# Fitting a nanobody to a Nocardioides integrase

A glutamine projects from a helix of the integrase from Nocardioides sp. S5, offering both hydrogen bonds and a surface to lean against. We follow a nanobody whose CDR3 loop lies across it, possibly with only one domain of the integrase present. All structures and outcomes here are computed predictions, not measurements.

Target: MAGTRRLNEYLLAAHRDGRIKLASIAKMHSYHLARCLQFVRARRAQQAAHRQGMAVDEWVTLHGEPSTCLAQTTRDDFRAYSEHRRATVKHNSWNTEESSIAGFFSYAADVGWIERDPRPL

Starting nanobody: QVQLVESGGGLVQAGGSLRLSCAASGSVSNIYLTGWYRQAPGKQRELVAVILSGGLTGYADSVEGRSTISSDNAKNTVYLQLSSLKPEDTAVYYCNAIKFAGPGSPDVYLYWGQGTQVTVSS

Numbering runs sequentially along each chain, not by an antibody scheme. That glutamine is target Gln38. Every substitution is in the binder, and each candidate is compared with the working design, the best so far.

## 1. F100M/G104A/P106I

What happens when CDR3 takes F100M/G104A/P106I, all nonpolar replacements?

Result: The modelled interaction is about as strong as before, so the working design stays. Met100 keeps target Met1, Ala34 and Gln38 but loses Thr4 and Leu37. Ala104 lacks glycine's backbone hydrogen bond to target Gln46, while Ile106 extends proline's contact with target Phe39 to Gln38 and His84. Gains and losses may cancel.

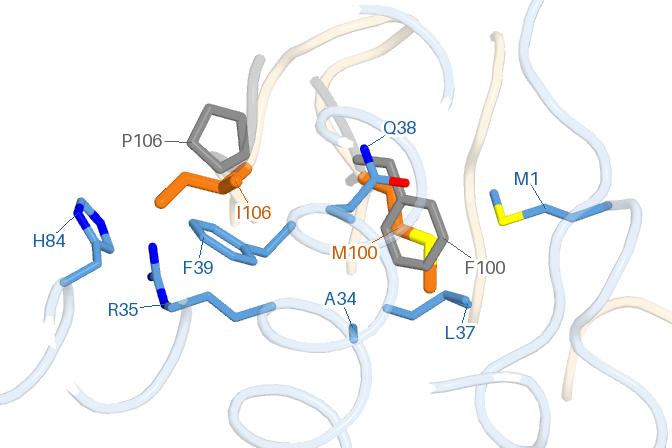
F100M and P106I near target Met1, Gln38 and Phe39, with old side chains gray, new ones orange and target residues blue. These views use one predicted model apiece and draw its polar contacts as dashes; the discussion ignores those that don't recur across predictions.

## 2. S105T/V108T

How do two threonines, S105T/V108T, suit CDR3?

Result: The pair is predicted to destabilize the complex. Thr105 loses serine's backbone hydrogen bond to target Gln38. Val108 rests against target Tyr31, Ala34 and Arg35 and bonds to Tyr31 through its backbone, whereas Thr108 retains only Ala34. A hydroxyl may suit this patch less than a methyl, though either substitution could be responsible.

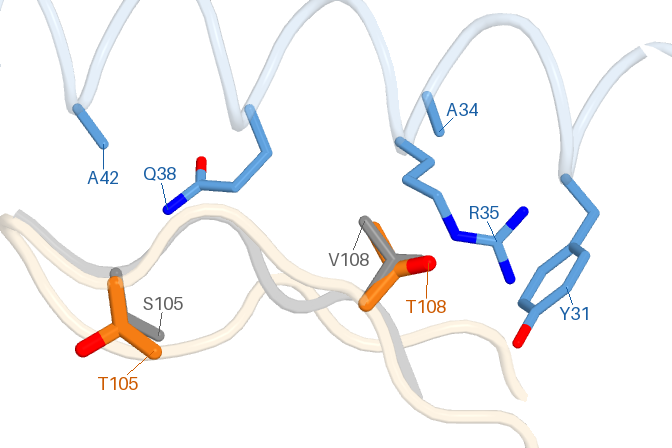
V108T and S105T beside target Tyr31, Ala34 and Gln38.

## 3. Y32Q/L56M/D107L

What follows from Y32Q/L56M/D107L, one substitution in each CDR?

Result: This candidate underperforms in silico, and its placement is uncertain. It gives up the Tyr32 ring, which covers target Thr4 and Leu7 and hydrogen-bonds to Asn8. Binder Leu56 lies against target Asn8 and Leu12, while Asp107 only grazes Gln38. Losing the ring is a plausible cause, but it is not isolated.

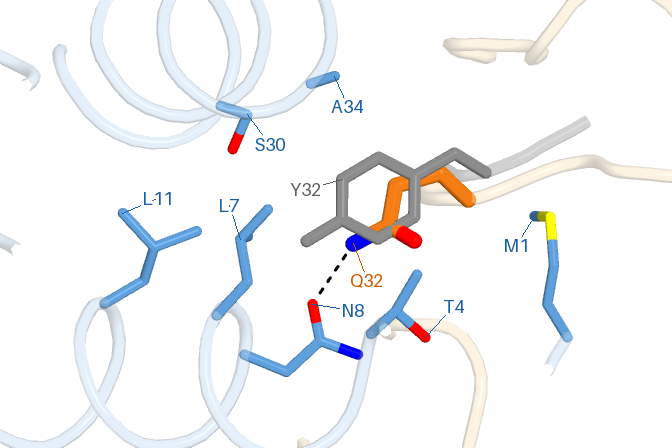
Y32Q near target Thr4, Leu7 and Asn8.

## 4. N30V/P106Y

What does N30V/P106Y, in CDR1 and CDR3, do to the fit?

Result: Predicted stability hardly moves, and the working design stays. Binder position 30 remains peripheral. Tyr106 adds contacts with target Arg35 and Gln38 and hydrogen-bonds to His84. However, binder Ala101 and Ser105 lose backbone bonds to target Gln38, as does Gly104 to Gln46, perhaps offsetting the gain.

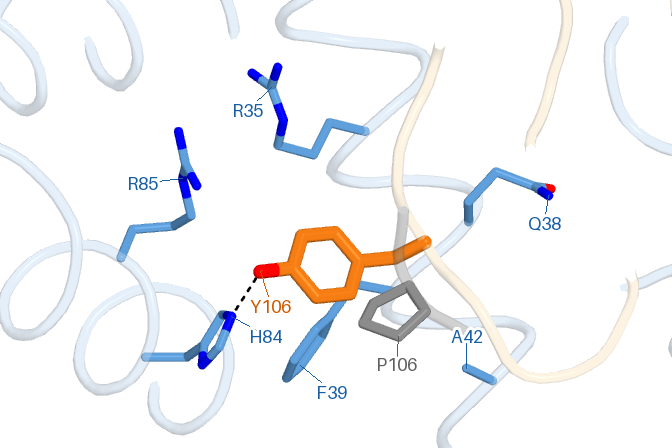
P106Y among target Arg35, Gln38, Phe39 and His84.

## 5. T57Q/G102Y/P106G

How does the binder respond to T57Q/G102Y/P106G, spanning CDR2 and CDR3?

Result: The modelled interaction gets much weaker, with no reliable binding geometry. Binder Thr57 and Gly102 only skim the target, while Pro106 meets target Phe39. Replacing a flexible glycine and a rigid proline may reshape CDR3, but the contacts cannot confirm this.

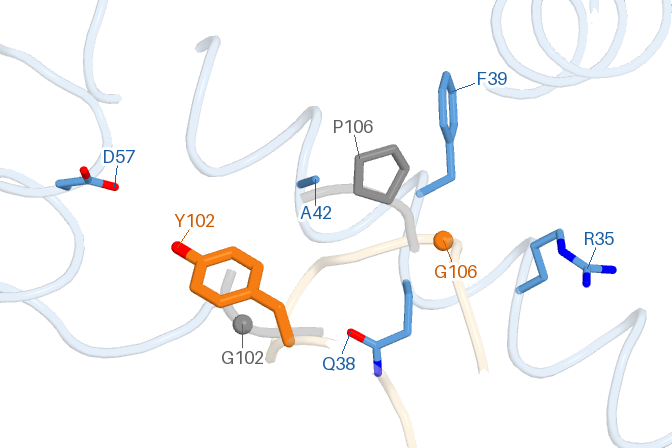
P106G and G102Y near target Gln38 and Phe39.

## 6. F100Y

What difference does the single hydroxyl of F100Y make in CDR3?

Result: It is predicted to destabilize the complex, and the model finds no settled arrangement. Binder Phe100 sits among target Met1, Thr4, Ala34, Leu37 and Gln38. This largely nonpolar pocket probably lacks room or a bonding partner for the hydroxyl.

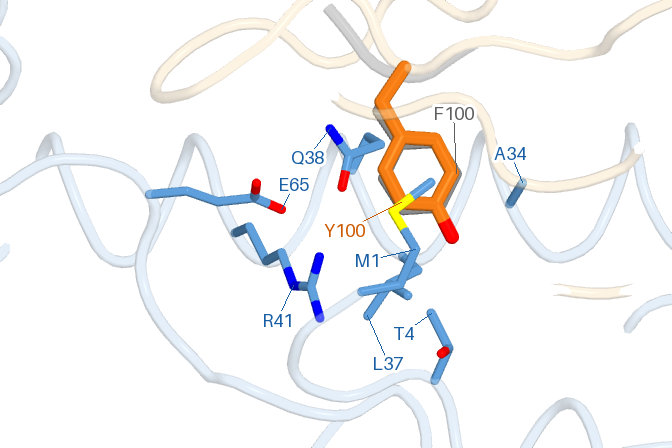
F100Y beside target Met1, Thr4, Ala34 and Leu37.

## 7. N96L/F100A/A101F

What if N96L/F100A/A101F moves the CDR3 ring along by one position and adds a leucine?

Result: The candidate underperforms heavily in silico and cannot be placed reliably. Binder Asn96 makes little contact to begin with. Ala100 is probably too small for the pocket, and Phe101 may disturb alanine's backbone bond to target Gln38.

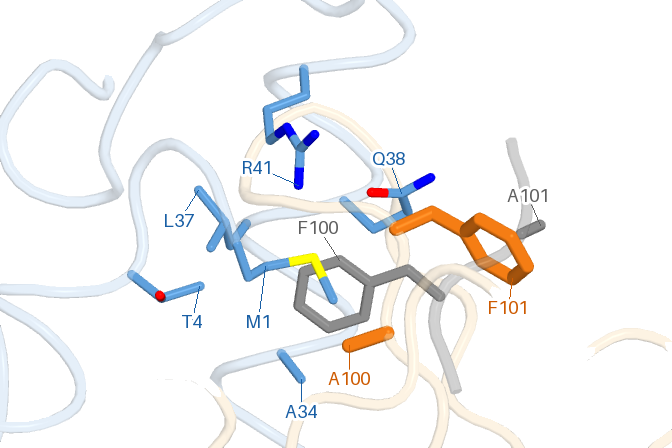
F100A and A101F, laid onto the earlier design's pose, near target Ala34, Leu37 and Gln38.

## 8. L56T

How does CDR2 fare with the smaller, more polar side chain of L56T?

Result: Modelled strength is essentially unchanged, so leucine stays. Thr56 keeps target Leu12 and lets go of Asn8, while binder Phe100 picks up target Arg41. Position 56 appears tolerant.

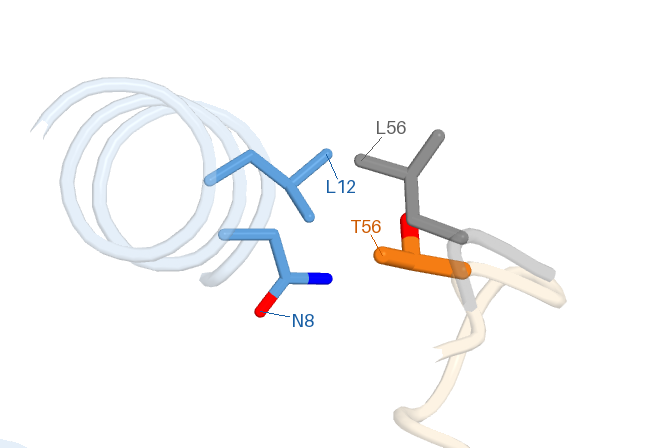
L56T beside target Asn8 and Leu12.

## 9. L52Y/P106W

What comes of L52Y/P106W, which puts aromatic rings into CDR2 and CDR3?

Result: The modelled interaction gets weaker, and the binder's position becomes unclear. Binder Leu52 contacts target Asn8 and Leu12, where a hydroxyl might be unwelcome. Tryptophan might also crowd the space near target Phe39, and the two effects cannot be separated.

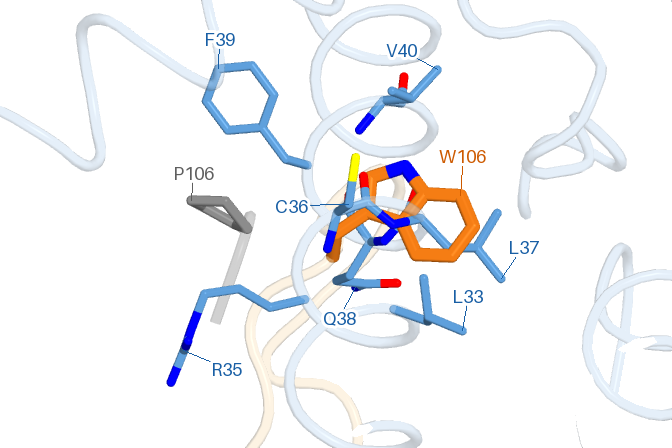
P106W, laid onto the earlier design's pose, near target Arg35, Gln38 and Phe39.

## 10. L52S/V108L

What about L52S/V108L, shrinking a CDR2 side chain and lengthening one in CDR3?

Result: The candidate underperforms in silico, with no dependable placement. Ser52 offers little to cover target Leu12, and Leu108 may overfill valine's place against target Tyr31, Ala34 and Arg35.

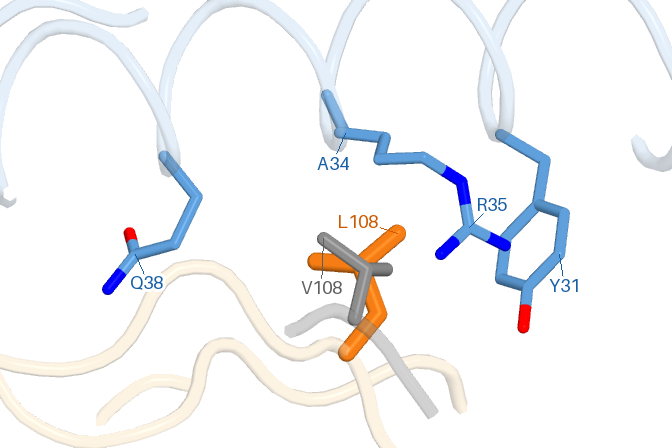
V108L beside target Tyr31, Ala34 and Arg35.

## 11. S53P/D107I

How do S53P/D107I, in CDR2 and CDR3, affect the complex?

Result: They are predicted to destabilize it severely, leaving its geometry unresolved. Binder Ser53 hydrogen-bonds to the backbone of target Met1 and, through its own backbone, to Asn8. Proline has neither a hydroxyl nor a backbone NH, a likely cost, although losing the charge of binder Asp107 could also matter.

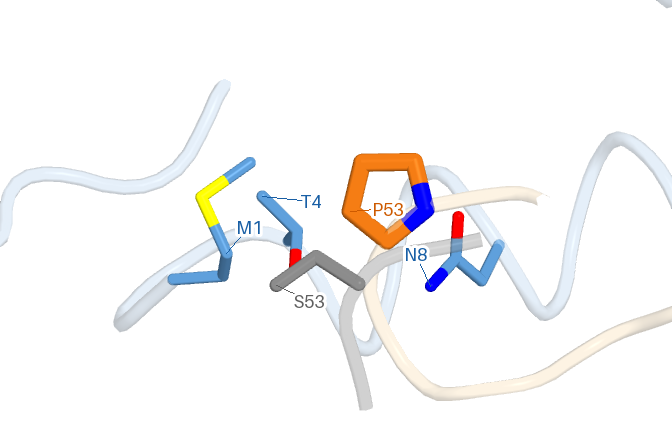
S53P near target Met1, Thr4 and Asn8.

## 12. Y32I/F100M/P106F

What happens when Y32I/F100M/P106F rearranges the rings of CDR1 and CDR3?

Result: The modelled interaction gets weaker. Ile32 reaches only target Met1, abandoning tyrosine's contacts and its bond to Asn8. Met100 loses target Thr4 and Ala34, while Phe106 adds Ala42 and His84. Backbone bonds to target Gln46 and Tyr31 also disappear. As in candidate 3, removing binder Tyr32 is a suspect.

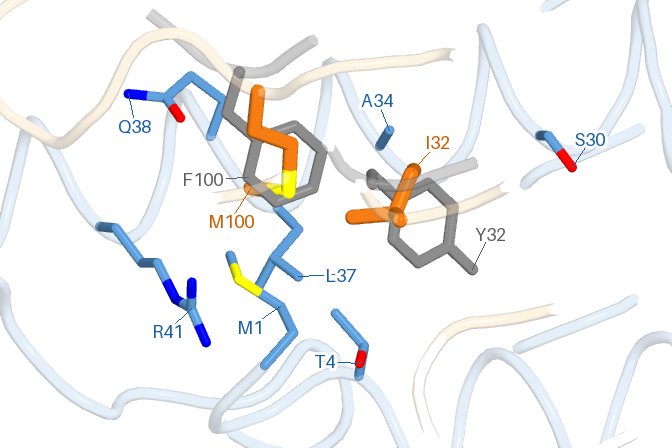
F100M and Y32I near target Met1, Thr4 and Leu37.

## 13. L52F

What does a plain aromatic ring, L52F, do in CDR2?

Result: It is predicted to stabilize the complex, and this becomes the working design. Phe52 keeps target Asn8 and Leu12 and also reaches Leu11, while binder framework residues Tyr37 and Trp112 meet target Lys27. Fuller coverage of the leucines probably outweighs the losses, which include backbone bonds to target Asn8 and Gln38.

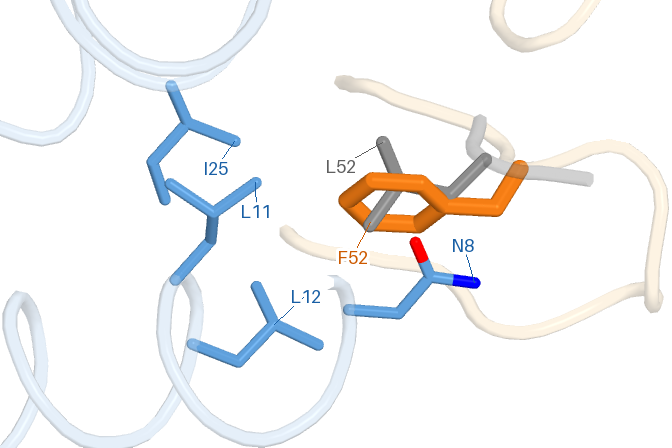
L52F among target Asn8, Leu11, Leu12 and Ile25.

## 14. F52H/F100Y

How do the more polar rings of F52H/F100Y behave in CDR2 and CDR3?

Result: The candidate falls far behind in silico and has no trustworthy placement. His52 brings polar nitrogens to the patch at target Leu11 and Leu12, and Tyr100 repeats a substitution that underperforms alone. Both sites seem to prefer hydrocarbon.

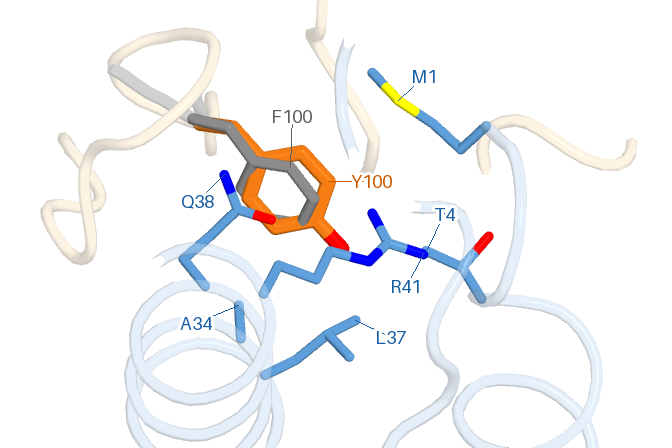
F100Y near target Met1, Ala34 and Leu37.

## 15. P106N

What is the effect of a small amide, P106N, in CDR3?

Result: The modelled interaction gets weaker. Pro106 now lies against target Phe39 and Ala42, and Asn106 trades Ala42 for Gln38 without forming a hydrogen bond. An unpaired amide may cost stability, as may losing proline's rigidity.

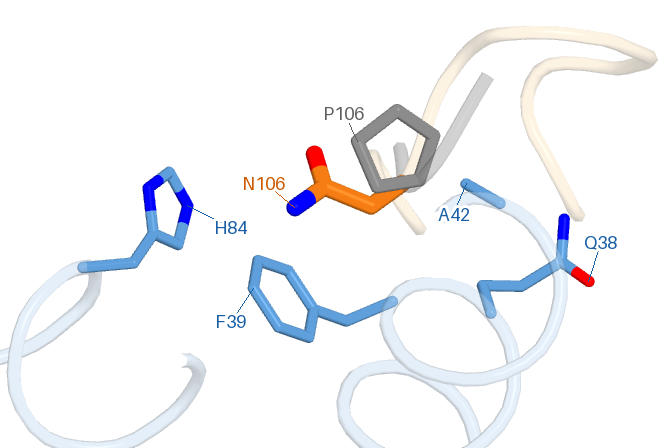
P106N beside target Gln38, Phe39 and Ala42.

## 16. G104P/P106F

What if G104P/P106F shifts the CDR3 proline and puts a ring in its place?

Result: The pair outperforms in silico and is carried forward. Phe106 leaves target Phe39 for Gln38, Arg41, Ala42, Ala45 and Pro66, with a backbone bond to Gln38. Binder Ala101 regains its own bond to that glutamine. Pro104 replaces a lightly touching glycine and makes no lasting contact, but may shape the loop. Since Phe106 sits differently in candidate 12, the credit belongs to the pair.

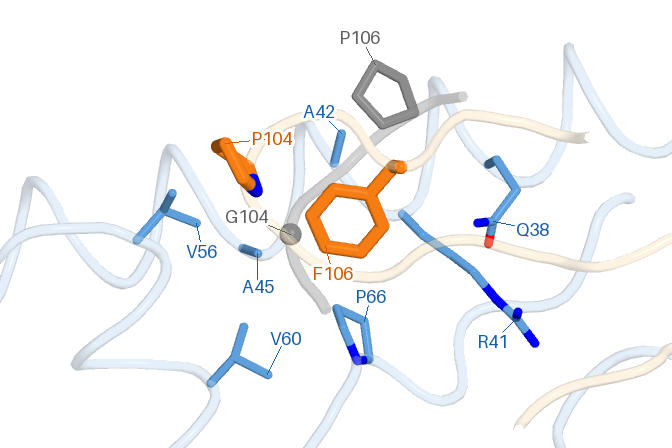
P106F and G104P near target Gln38, Arg41, Ala42, Ala45 and Pro66.

## 17. L56W/I98L/F100M

How does L56W/I98L/F100M, a nonpolar exchange across CDR2 and CDR3, turn out?

Result: The modelled interaction gets stronger, making this the working design. Trp56 keeps target Leu12 but drops Asn8, Leu98 keeps target Tyr31 but drops Ser30, and Met100 matches phenylalanine's contacts. Elsewhere, binder Phe52 gains target Ile25 and binder Val50 gains Leu22, while contacts around target Ala26 shift. These changes do not clearly explain the gain.

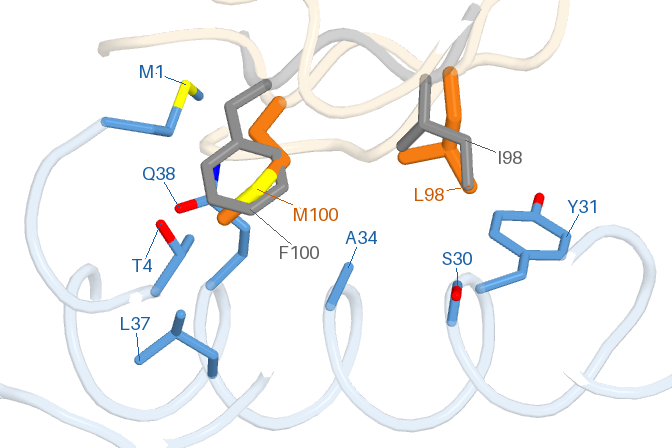
F100M and I98L near target Tyr31, Ala34, Leu37 and Gln38.

## 18. L33M/M100N/F106Q

What results from L33M/M100N/F106Q, a methionine in CDR1 and two amides in CDR3?

Result: The trio is predicted to destabilize the complex greatly. Met33 sits closer than leucine to target Ala26 and Ser30, but Asn100 loses Thr4, Ala34 and Leu37. Gln106 gives up the ring's whole patch for target Phe39, and backbone bonds to Gln38 vanish. Lost nonpolar coverage is the likely cause.

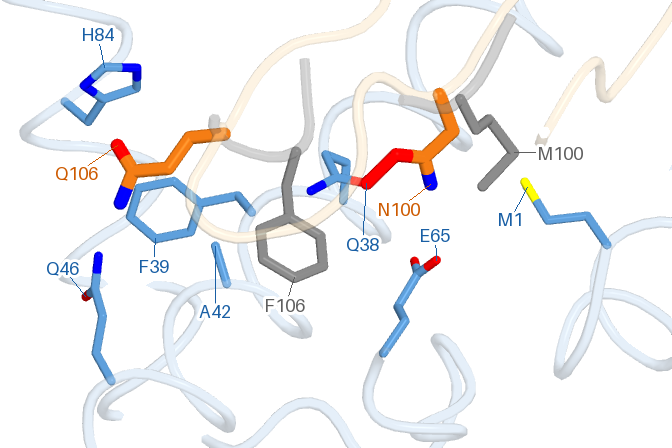
F106Q and M100N near target Met1, Gln38, Phe39 and Ala42.

## What this target wants

The best design is candidate 17, carrying L52F/L56W/I98L/F100M/G104P/P106F. It far outperforms the start in silico, and its interface is predicted with confidence.

Final nanobody: QVQLVESGGGLVQAGGSLRLSCAASGSVSNIYLTGWYRQAPGKQRELVAVIFSGGWTGYADSVEGRSTISSDNAKNTVYLQLSSLKPEDTAVYYCNALKMAGPPSFDVYLYWGQGTQVTVSS

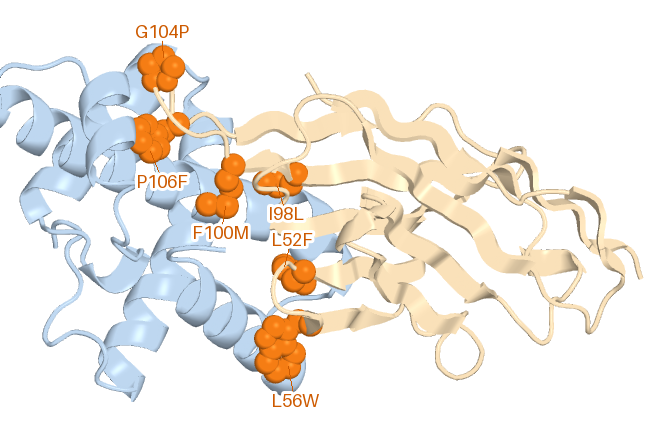
The final complex, with the target pale blue, the binder pale orange and side chains that differ from the start as orange spheres.

The predictions favor nonpolar side chains at three binder positions: phenylalanine at 52 against target Leu11 and Ile25, methionine or phenylalanine at 100 beside target Ala34 and Leu37, and phenylalanine at 106, together with Pro104, over target Ala42 and Ala45. Binder position 56 is more forgiving.

They also favor keeping binder Tyr32 and Ser53 bonded to target Asn8, Leu98 and Val108 against target Tyr31, and the CDR3 backbone bonded to target Gln38. The clearest things to avoid are tyrosine at binder position 100 and asparagine at 106, each unfavorable alone. Evidence from combined substitutions also argues against polar residues at 52, small ones at 100, proline at 53, and replacing Tyr32 or Val108.